# A helical minibinder against a DUF4363 family protein

The starting design was a 73-residue minibinder that lay with two helices against its target, a DUF4363 family protein from Bacillota.

Target sequence: MKKMAISLLILAVFWGGSLLWQNHVDEHVLSLSGKCQEVLDNIALKESDRAEDAMVEFHRMWKDSTDHWAMMMDHATLAAIEEHFVLAQSYCAAEEFGLAYGELAALLNDLTGIPRLYRLEWKNIL

Starting binder sequence: SKIIESLIDFIEIVQELKEDNRKEAEEIKKEGPSPEGEELVTLLETVVFLLDKLEKMLETMLTNEIKWEAAHN

Structure prediction before any mutation:
Amino acid sequence: MKKMAISLLILAVFWGGSLLWQNHVDEHVLSLSGKCQEVLDNIALKESDRAEDAMVEFHRMWKDSTDHWAMMMDHATLAAIEEHFVLAQSYCAAEEFGLAYGELAALLNDLTGIPRLYRLEWKNIL
Amino acid sequence: SKIIESLIDFIEIVQELKEDNRKEAEEIKKEGPSPEGEELVTLLETVVFLLDKLEKMLETMLTNEIKWEAAHN
């Protein structure tokens, strides 16, 4: 009976915690998407200095998120987003802001899909 | 890494709890049929089922973390 009680407590904490984690992922995806949209908007407005400043901040936010998300997300999803960012950064350095815009738009699309992919990966467990 | 070691340790704890709850259910079955015993066995077997799902989730988390650290060490 003590082992069953310990088991129930662990299950309650873990499943309760996983629901809070889903809200965390949703909230962070919205924040990242907002910053990525800021970069796109500044490129469209020809505000390249502001676009590059926003890209630096996006990258910092992204690295912070991936440090927490790596065990919960498959590697291919996170790697695809990182690849788009690296390409966008390289295009900005080459002053190819139209190409950077394209890579960031693809990145934004991948970001907004994260909550759906997370739910699909875990649906049979949660 | 510290995260990987913690995941391995937690998986072992969950595996041990699964086995302990399975053994308790079998001991109650050996006591013969009763309504109270059958309800308790059902509860224990449900707990084992949920612990198995937790173990699979932890194993997926461990695999993801190993891949991430291998790619970004």

All structures and binding outcomes here were computational estimates, and none was measured.

The binder's first helix met the beginning of the target chain, where binder D20 formed a salt bridge with K3, and binder N21 and E24 made hydrogen bonds to S7 and the M1 backbone. The second helix supplied most of the hydrophobic contact. Its residues L40 to L58 followed the target's M4, L8, L11 and F14, while K53 and M57 reached I125 near the target's C-terminus. Farther along, binder T60 and M61 touched W122, binder N64 hydrogen-bonded to the M71 backbone, and binder W68 sat among T66, A70, H75 and L78.

Each step made two changes to the binder, starting from the best design so far and judged against it.

1. Carrying L50I and L54P, the binder was predicted to attach more firmly, and this became the best design so far. I50 kept the contact with target L11 and added W15, a hydrophobic partner suited to its branched side chain. P54 touched target L11 and F14, as leucine had, while a few contacts elsewhere disappeared. Proline usually strains a helix because it lacks a backbone NH, so it may have adjusted the helix's fit, but neither change was tested alone.

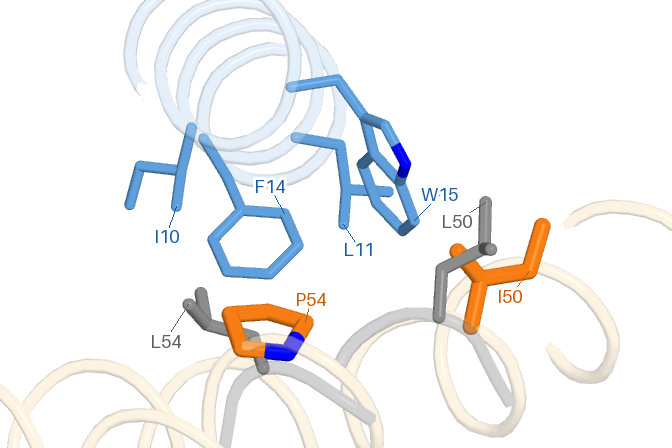
L54P and L50I beside target I10, L11, F14 and W15, with old side chains gray, new ones orange and target residues blue. Dashes in these pictures mark polar contacts in a single prediction; the text goes by what most predictions agree on, which may be fewer bonds.

2. The predicted verdict on I3L with K67Y was detrimental, and both were dropped. Binder I3 and K67 had only grazed target M71 and H75, respectively, and the replacements rested against those residues more fully. Binder L51 also regained target S7. These added contacts did not explain the decline.

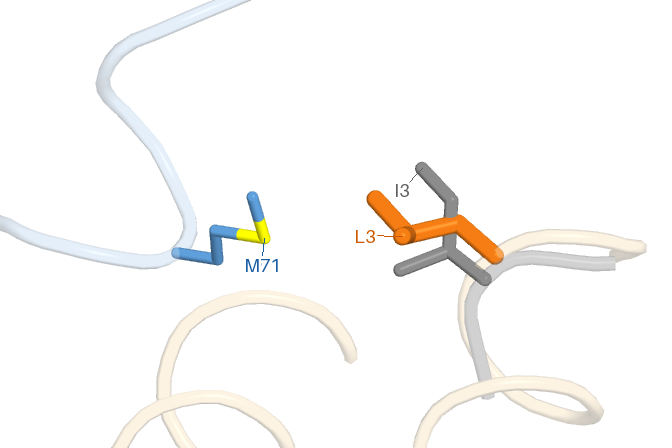
I3L beside target M71.

3. After K53R and K67E, modelled binding moved upward, and both were carried forward. Lysine had touched target W15 and I125 and hydrogen-bonded to the N124 backbone. Arginine kept both side-chain contacts, added F14 and bonded to the I125 backbone instead. Its flat guanidinium group can lie against aromatic rings while donating hydrogen bonds, which plausibly suited this site. E67 remained at the fringe of target H75, although a contribution from its reversed charge could not be excluded.

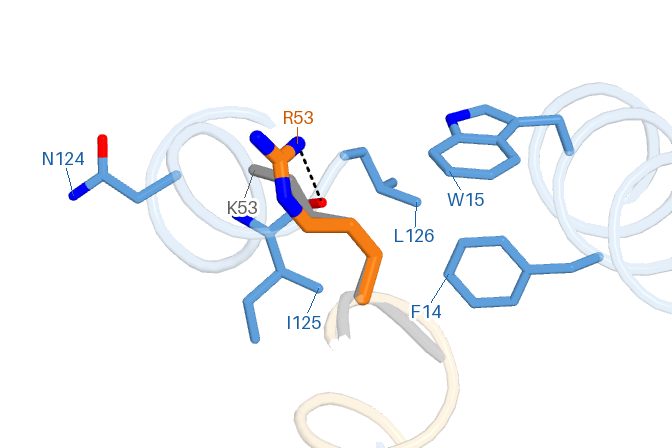
K53R with target F14, W15, N124, I125 and L126.

4. With R53K and P54L engineered in, the binder was expected to be a far looser partner, and the pair was discarded. K53 held only target I125, losing both aromatic residues and the backbone bond. L54 touched target L11 and F14 just as proline had, but binder I50 lost W15 and binder K56 lost I125. Restoring the original residues seemed to loosen the surrounding patch.

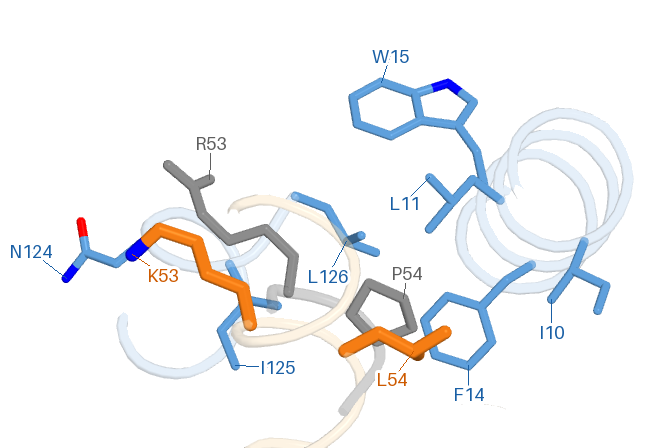
R53K and P54L with target L11, F14, W15 and I125.

5. Carrying P54R and K56Y, the binder was predicted to attach much less firmly, so neither was kept. R54 gained a hydrogen bond to the target's I125 backbone but gave up L11, while Y56 simply took over lysine's contact with I125. Binder I50 lost W15, and binder R53 lost F14. A long, charged side chain at 54 may have disturbed its neighbors where compact proline had not.

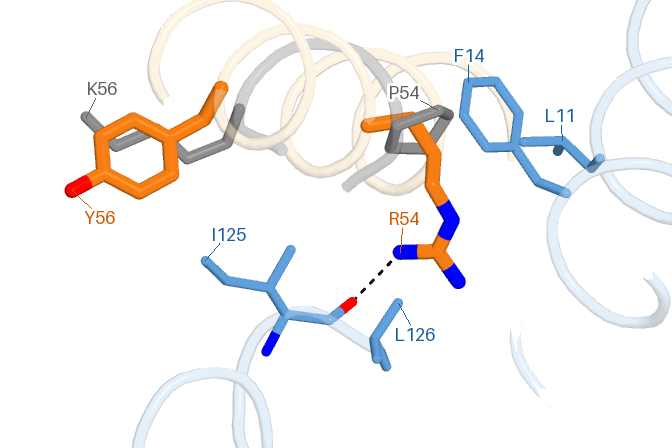
P54R and K56Y with target L11, F14, I125 and L126.

6. The computed verdict on T60I with E65K was beneficial, making this the best design so far. I60 lay against target W122 as threonine had, but with hydrocarbon in place of a hydroxyl, probably a better match for the indole ring. E65 had only brushed target A70 and M71, whereas K65 settled against M71, presumably through its aliphatic stem. Either change, or both, could have supplied the gain.

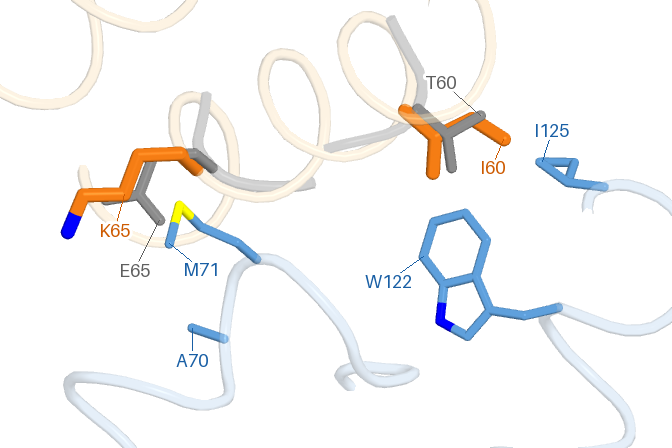
T60I and E65K with target A70, M71, W122 and I125.

7. When R53K and P54L were tried on this newer design, modelled binding moved sharply downward, and they were rejected. K53 bonded to the target's N124 backbone but lost F14, W15 and I125. L54 added W15 to its partners, and binder F10, L40 and V47 gained contacts along the target's first helix. These scattered gains apparently could not replace what arginine and proline provided.

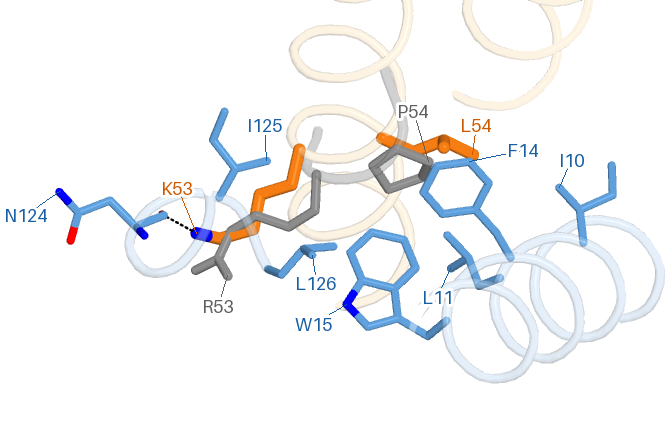
R53K and P54L with target F14, W15, N124 and I125.

8. With P54Y and W68N built in, the target was predicted to find the binder a much looser partner, and both were set aside. The variant could not be placed reliably, so its contacts were unknown. Tyrosine may have been too bulky beside target L11 and F14, and asparagine offered far less surface than tryptophan to T66, A70, H75 and L78.

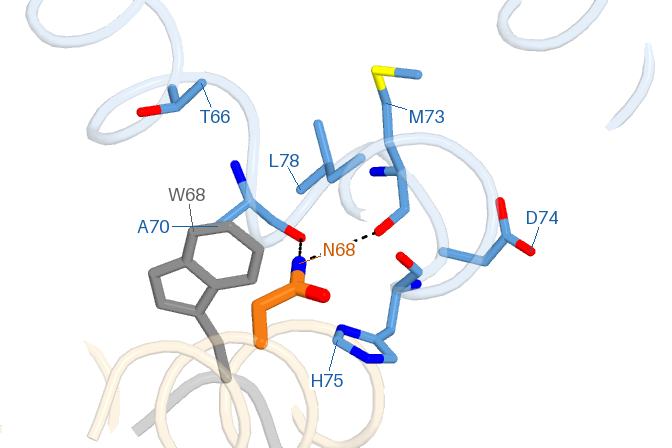
W68N with target T66, A70, H75 and L78.

9. Carrying R53T and N64I, the binder was expected to attach far less firmly, and neither change survived. No trustworthy arrangement of the complex emerged. Threonine was probably too short to span target F14, W15 and I125 as arginine had, and isoleucine's side chain could not reproduce the hydrogen bond from binder N64 to the target's M71 backbone.

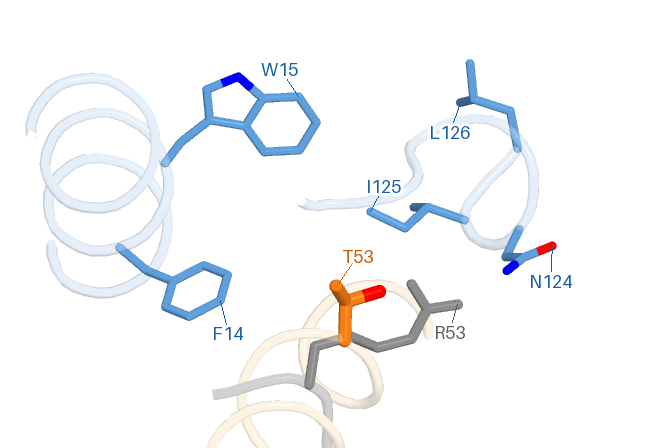
R53T with target F14, W15 and I125.

10. The predicted verdict on N21W with M61Y was strongly detrimental, so the best design so far stood. The binding position was again uncertain. Binder N21 had hydrogen-bonded to target S7 and the M4 backbone, and binder M61 had nestled against M71 and M72. Large, rigid rings may have fitted poorly where a small amide and a flexible chain had sat.

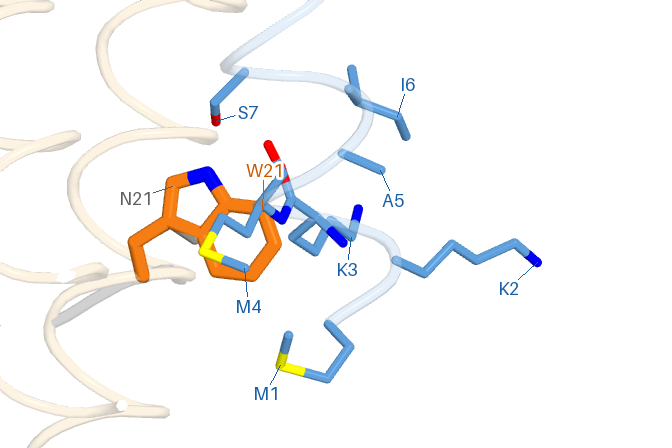
N21W, with the variant laid onto the earlier design's pose, near target K3, M4 and S7.

11. After M57Q and E67S, computed binding moved steeply downward, and the pair was abandoned. Q57 still reached target F14 and W122 but lost M72, and binder R53 lost F14, W15 and its backbone bond. S67, like glutamate, hardly met target H75. The likelier cause was therefore the polar amide at 57, placed among hydrophobic residues, though it was not tested alone.

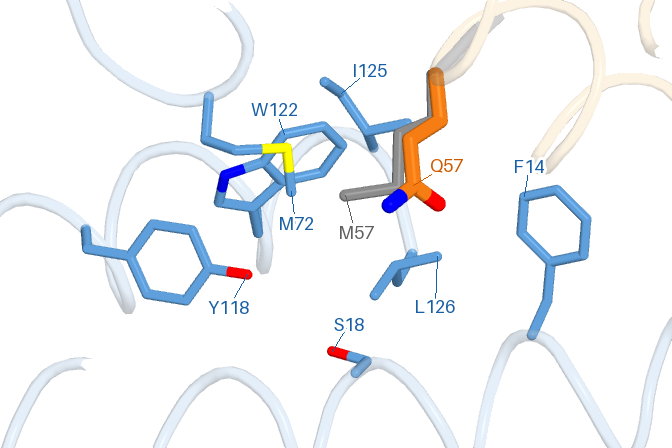
M57Q with target F14, M72, W122 and I125.

12. With L44R and R53V introduced, the binder was predicted to be a far looser partner, and neither was retained. The model gave no dependable placement. Binder L44 had rested on target M4, an unpromising neighbor for a charge, while valine at 53 had neither arginine's reach nor its hydrogen-bonding group.

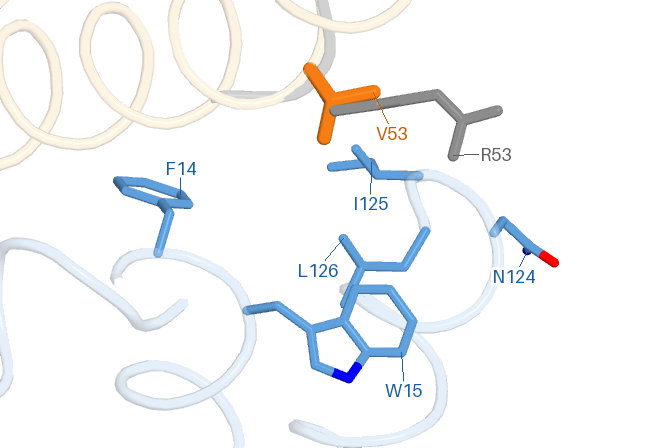
R53V with target F14, W15 and I125.

13. Carrying R53M and W68N, the binder was modelled as attaching much less firmly, and both were dropped. M53 touched target W15, I125 and L126, but lacked F14 and the backbone bond, suggesting that length alone did not replace arginine. N68 hydrogen-bonded to the backbone of target A70 and M73 and stayed near L78, but lost T66 and H75. The new polar bonds did not rescue the variant.

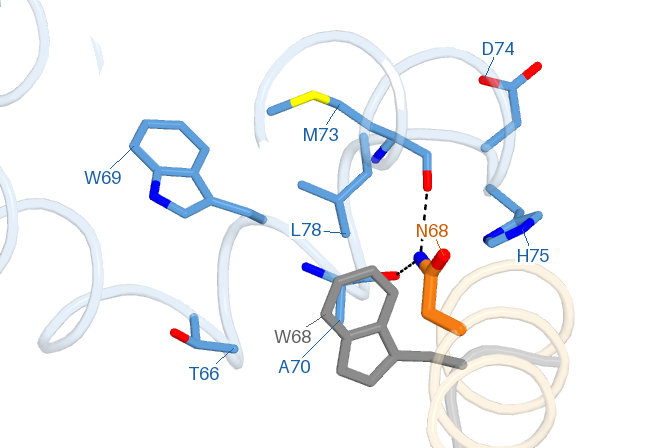
W68N with target T66, A70, M73, H75 and L78.

14. The computed verdict on M57W with M61L was heavily detrimental, and neither went forward. Both kept their target partners: F14, M72 and W122 for position 57, and M71 and M72 for position 61. However, binder I50 lost W15, and binder R53 lost F14 and W15. Replacing flexible methionines with bulkier or branched shapes may have shifted the helix away from those rings.

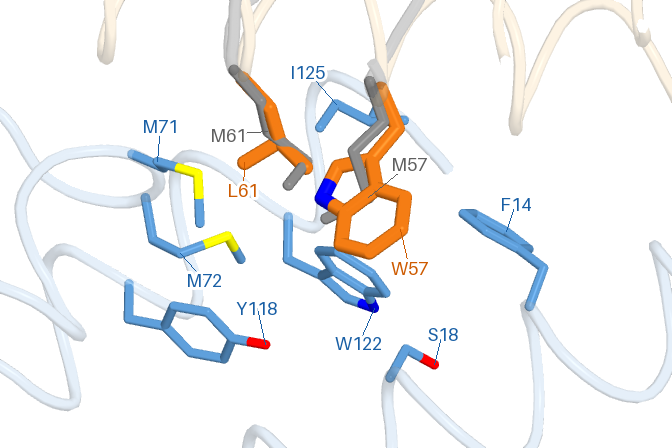
M57W and M61L with target F14, M71, M72 and W122.

15. After L17Q and N21V, predicted binding moved downward, and the changes were discarded. Leucine had touched target K3 and I6, whereas Q17 lay along I6, S7 and I10 and hydrogen-bonded to S7 and the K3 backbone. V21 lost asparagine's bonds and only skimmed K3 and S7. Binder E24 and L40 also let go of target M1, so the new bonds seemed insufficient compensation.

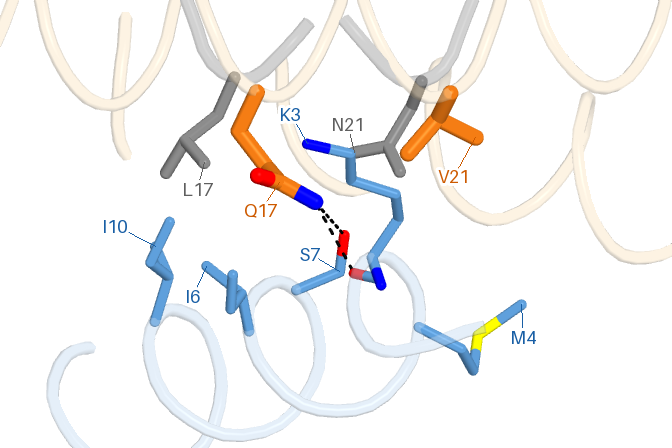
L17Q and N21V with target K3, M4, I6, S7 and I10.

16. With R53K and K65Y engineered in, the binder was expected to be a looser partner, and both were rejected. K53 kept target W15 and I125, lost F14 and moved its backbone bond to N124. Y65 touched target M71 as lysine had, while binder W68 lost L78. The decline was milder than when R53K came with P54L, hinting that losing proline had contributed to those larger drops.

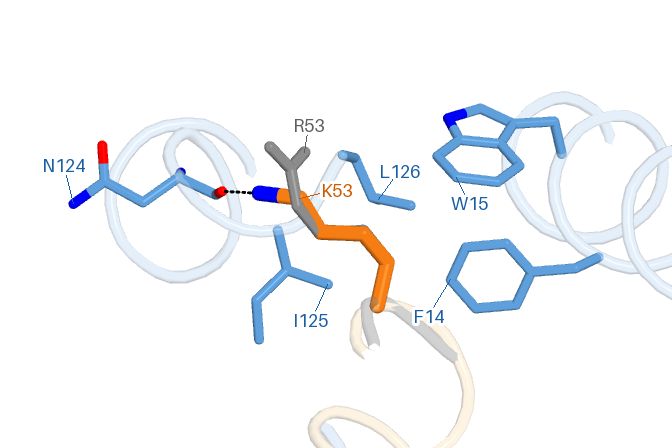
R53K with target F14, W15, N124 and I125.

17. Carrying L17M and M61K, the binder was predicted to attach far less firmly, leaving the best design so far unchanged. Its position on the target could not be established. Methionine preserved the hydrophobic character of position 17, beside target K3 and I6. Putting a charge where binder M61 had met target M71 and M72 was the more suspect change, though this remained an inference.

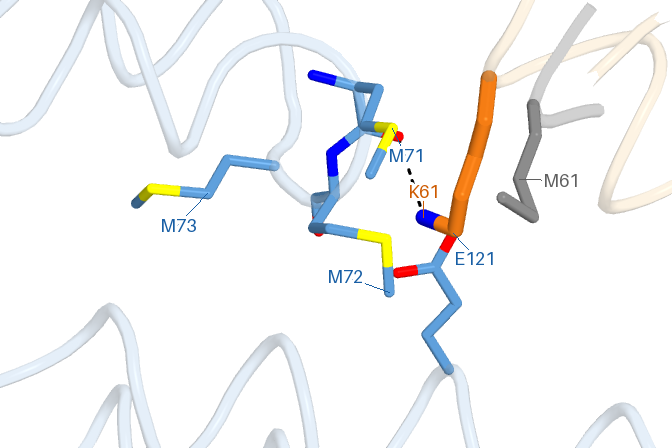
M61K with target M71, M72, M73 and E121.

18. The predicted verdict on R53A with M61L was strongly detrimental, and neither was adopted. Alanine's methyl group reached only target W15, giving up F14, I125 and the backbone bond. L61 retained target M71 and M72, but binder I60 traded W122 for I125, and binder W68 lost T66 and L78. The interface thus appeared to thin well beyond the shortened side chain.

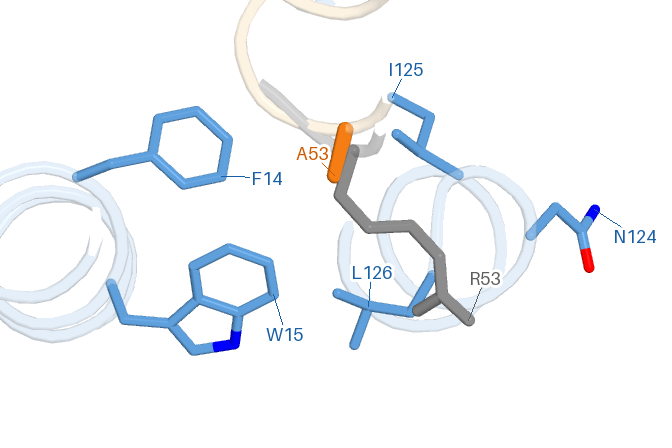
R53A with target F14, W15 and I125.

19. After P54L and W68Y, modelled binding moved sharply downward, and the pair was not kept. Y68 hydrogen-bonded to target T66 and D67 and kept A70 and L78, but lost H75. L54 retained target L11 and F14, yet binder I50 lost W15, and binder R53 lost both aromatic partners. Arginine was still present, so its seating may have depended on the neighboring proline, although W68Y could also have contributed.

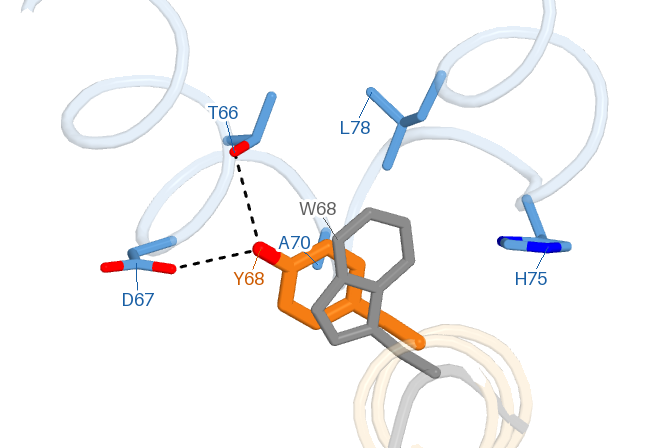
W68Y with target T66, D67, A70, H75 and L78.

The best design overall came from step 6 and carried L50I, K53R, L54P, T60I, E65K and K67E. It was predicted to bind far better than the starting design, with a confidently modelled interface.

Final binder sequence: SKIIESLIDFIEIVQELKEDNRKEAEEIKKEGPSPEGEELVTLLETVVFILDRPEKMLEIMLTNKIEWEAAHN

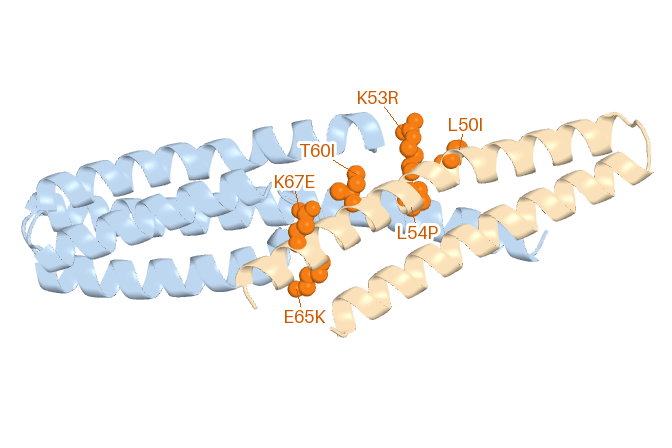
The final complex, with the target pale blue, the binder pale orange and side chains that differ from the start as orange spheres.

Because changes came in pairs, what this target wants had to be inferred from recurring patterns. The predictions favored close coverage of target L11, F14, W15 and I125, using a branched hydrophobic residue at binder position 50, arginine at 53 and proline at 54. Every variant that gave up that arginine or proline fared worse.

Around target M71, M72 and W122, the predictions favored flexible methionines at binder positions 57 and 61, isoleucine at 60, a hydrogen-bonding asparagine at 64 and lysine at 65. Tryptophan at binder position 68 supplied a broad surface against T66, A70, H75 and L78. At the target's N-terminus, the favored design kept hydrophobic binder residues at 17, 40, 43 and 44, with D20, N21 and E24 providing polar anchors.

The predictions argued against shortening binder R53, enlarging P54 or shrinking W68, and against putting polar, charged, branched or aromatic side chains at 57 and 61. They also gave little reason to pursue extra hydrogen bonds or peripheral contacts at the expense of the fit around target F14 and W15.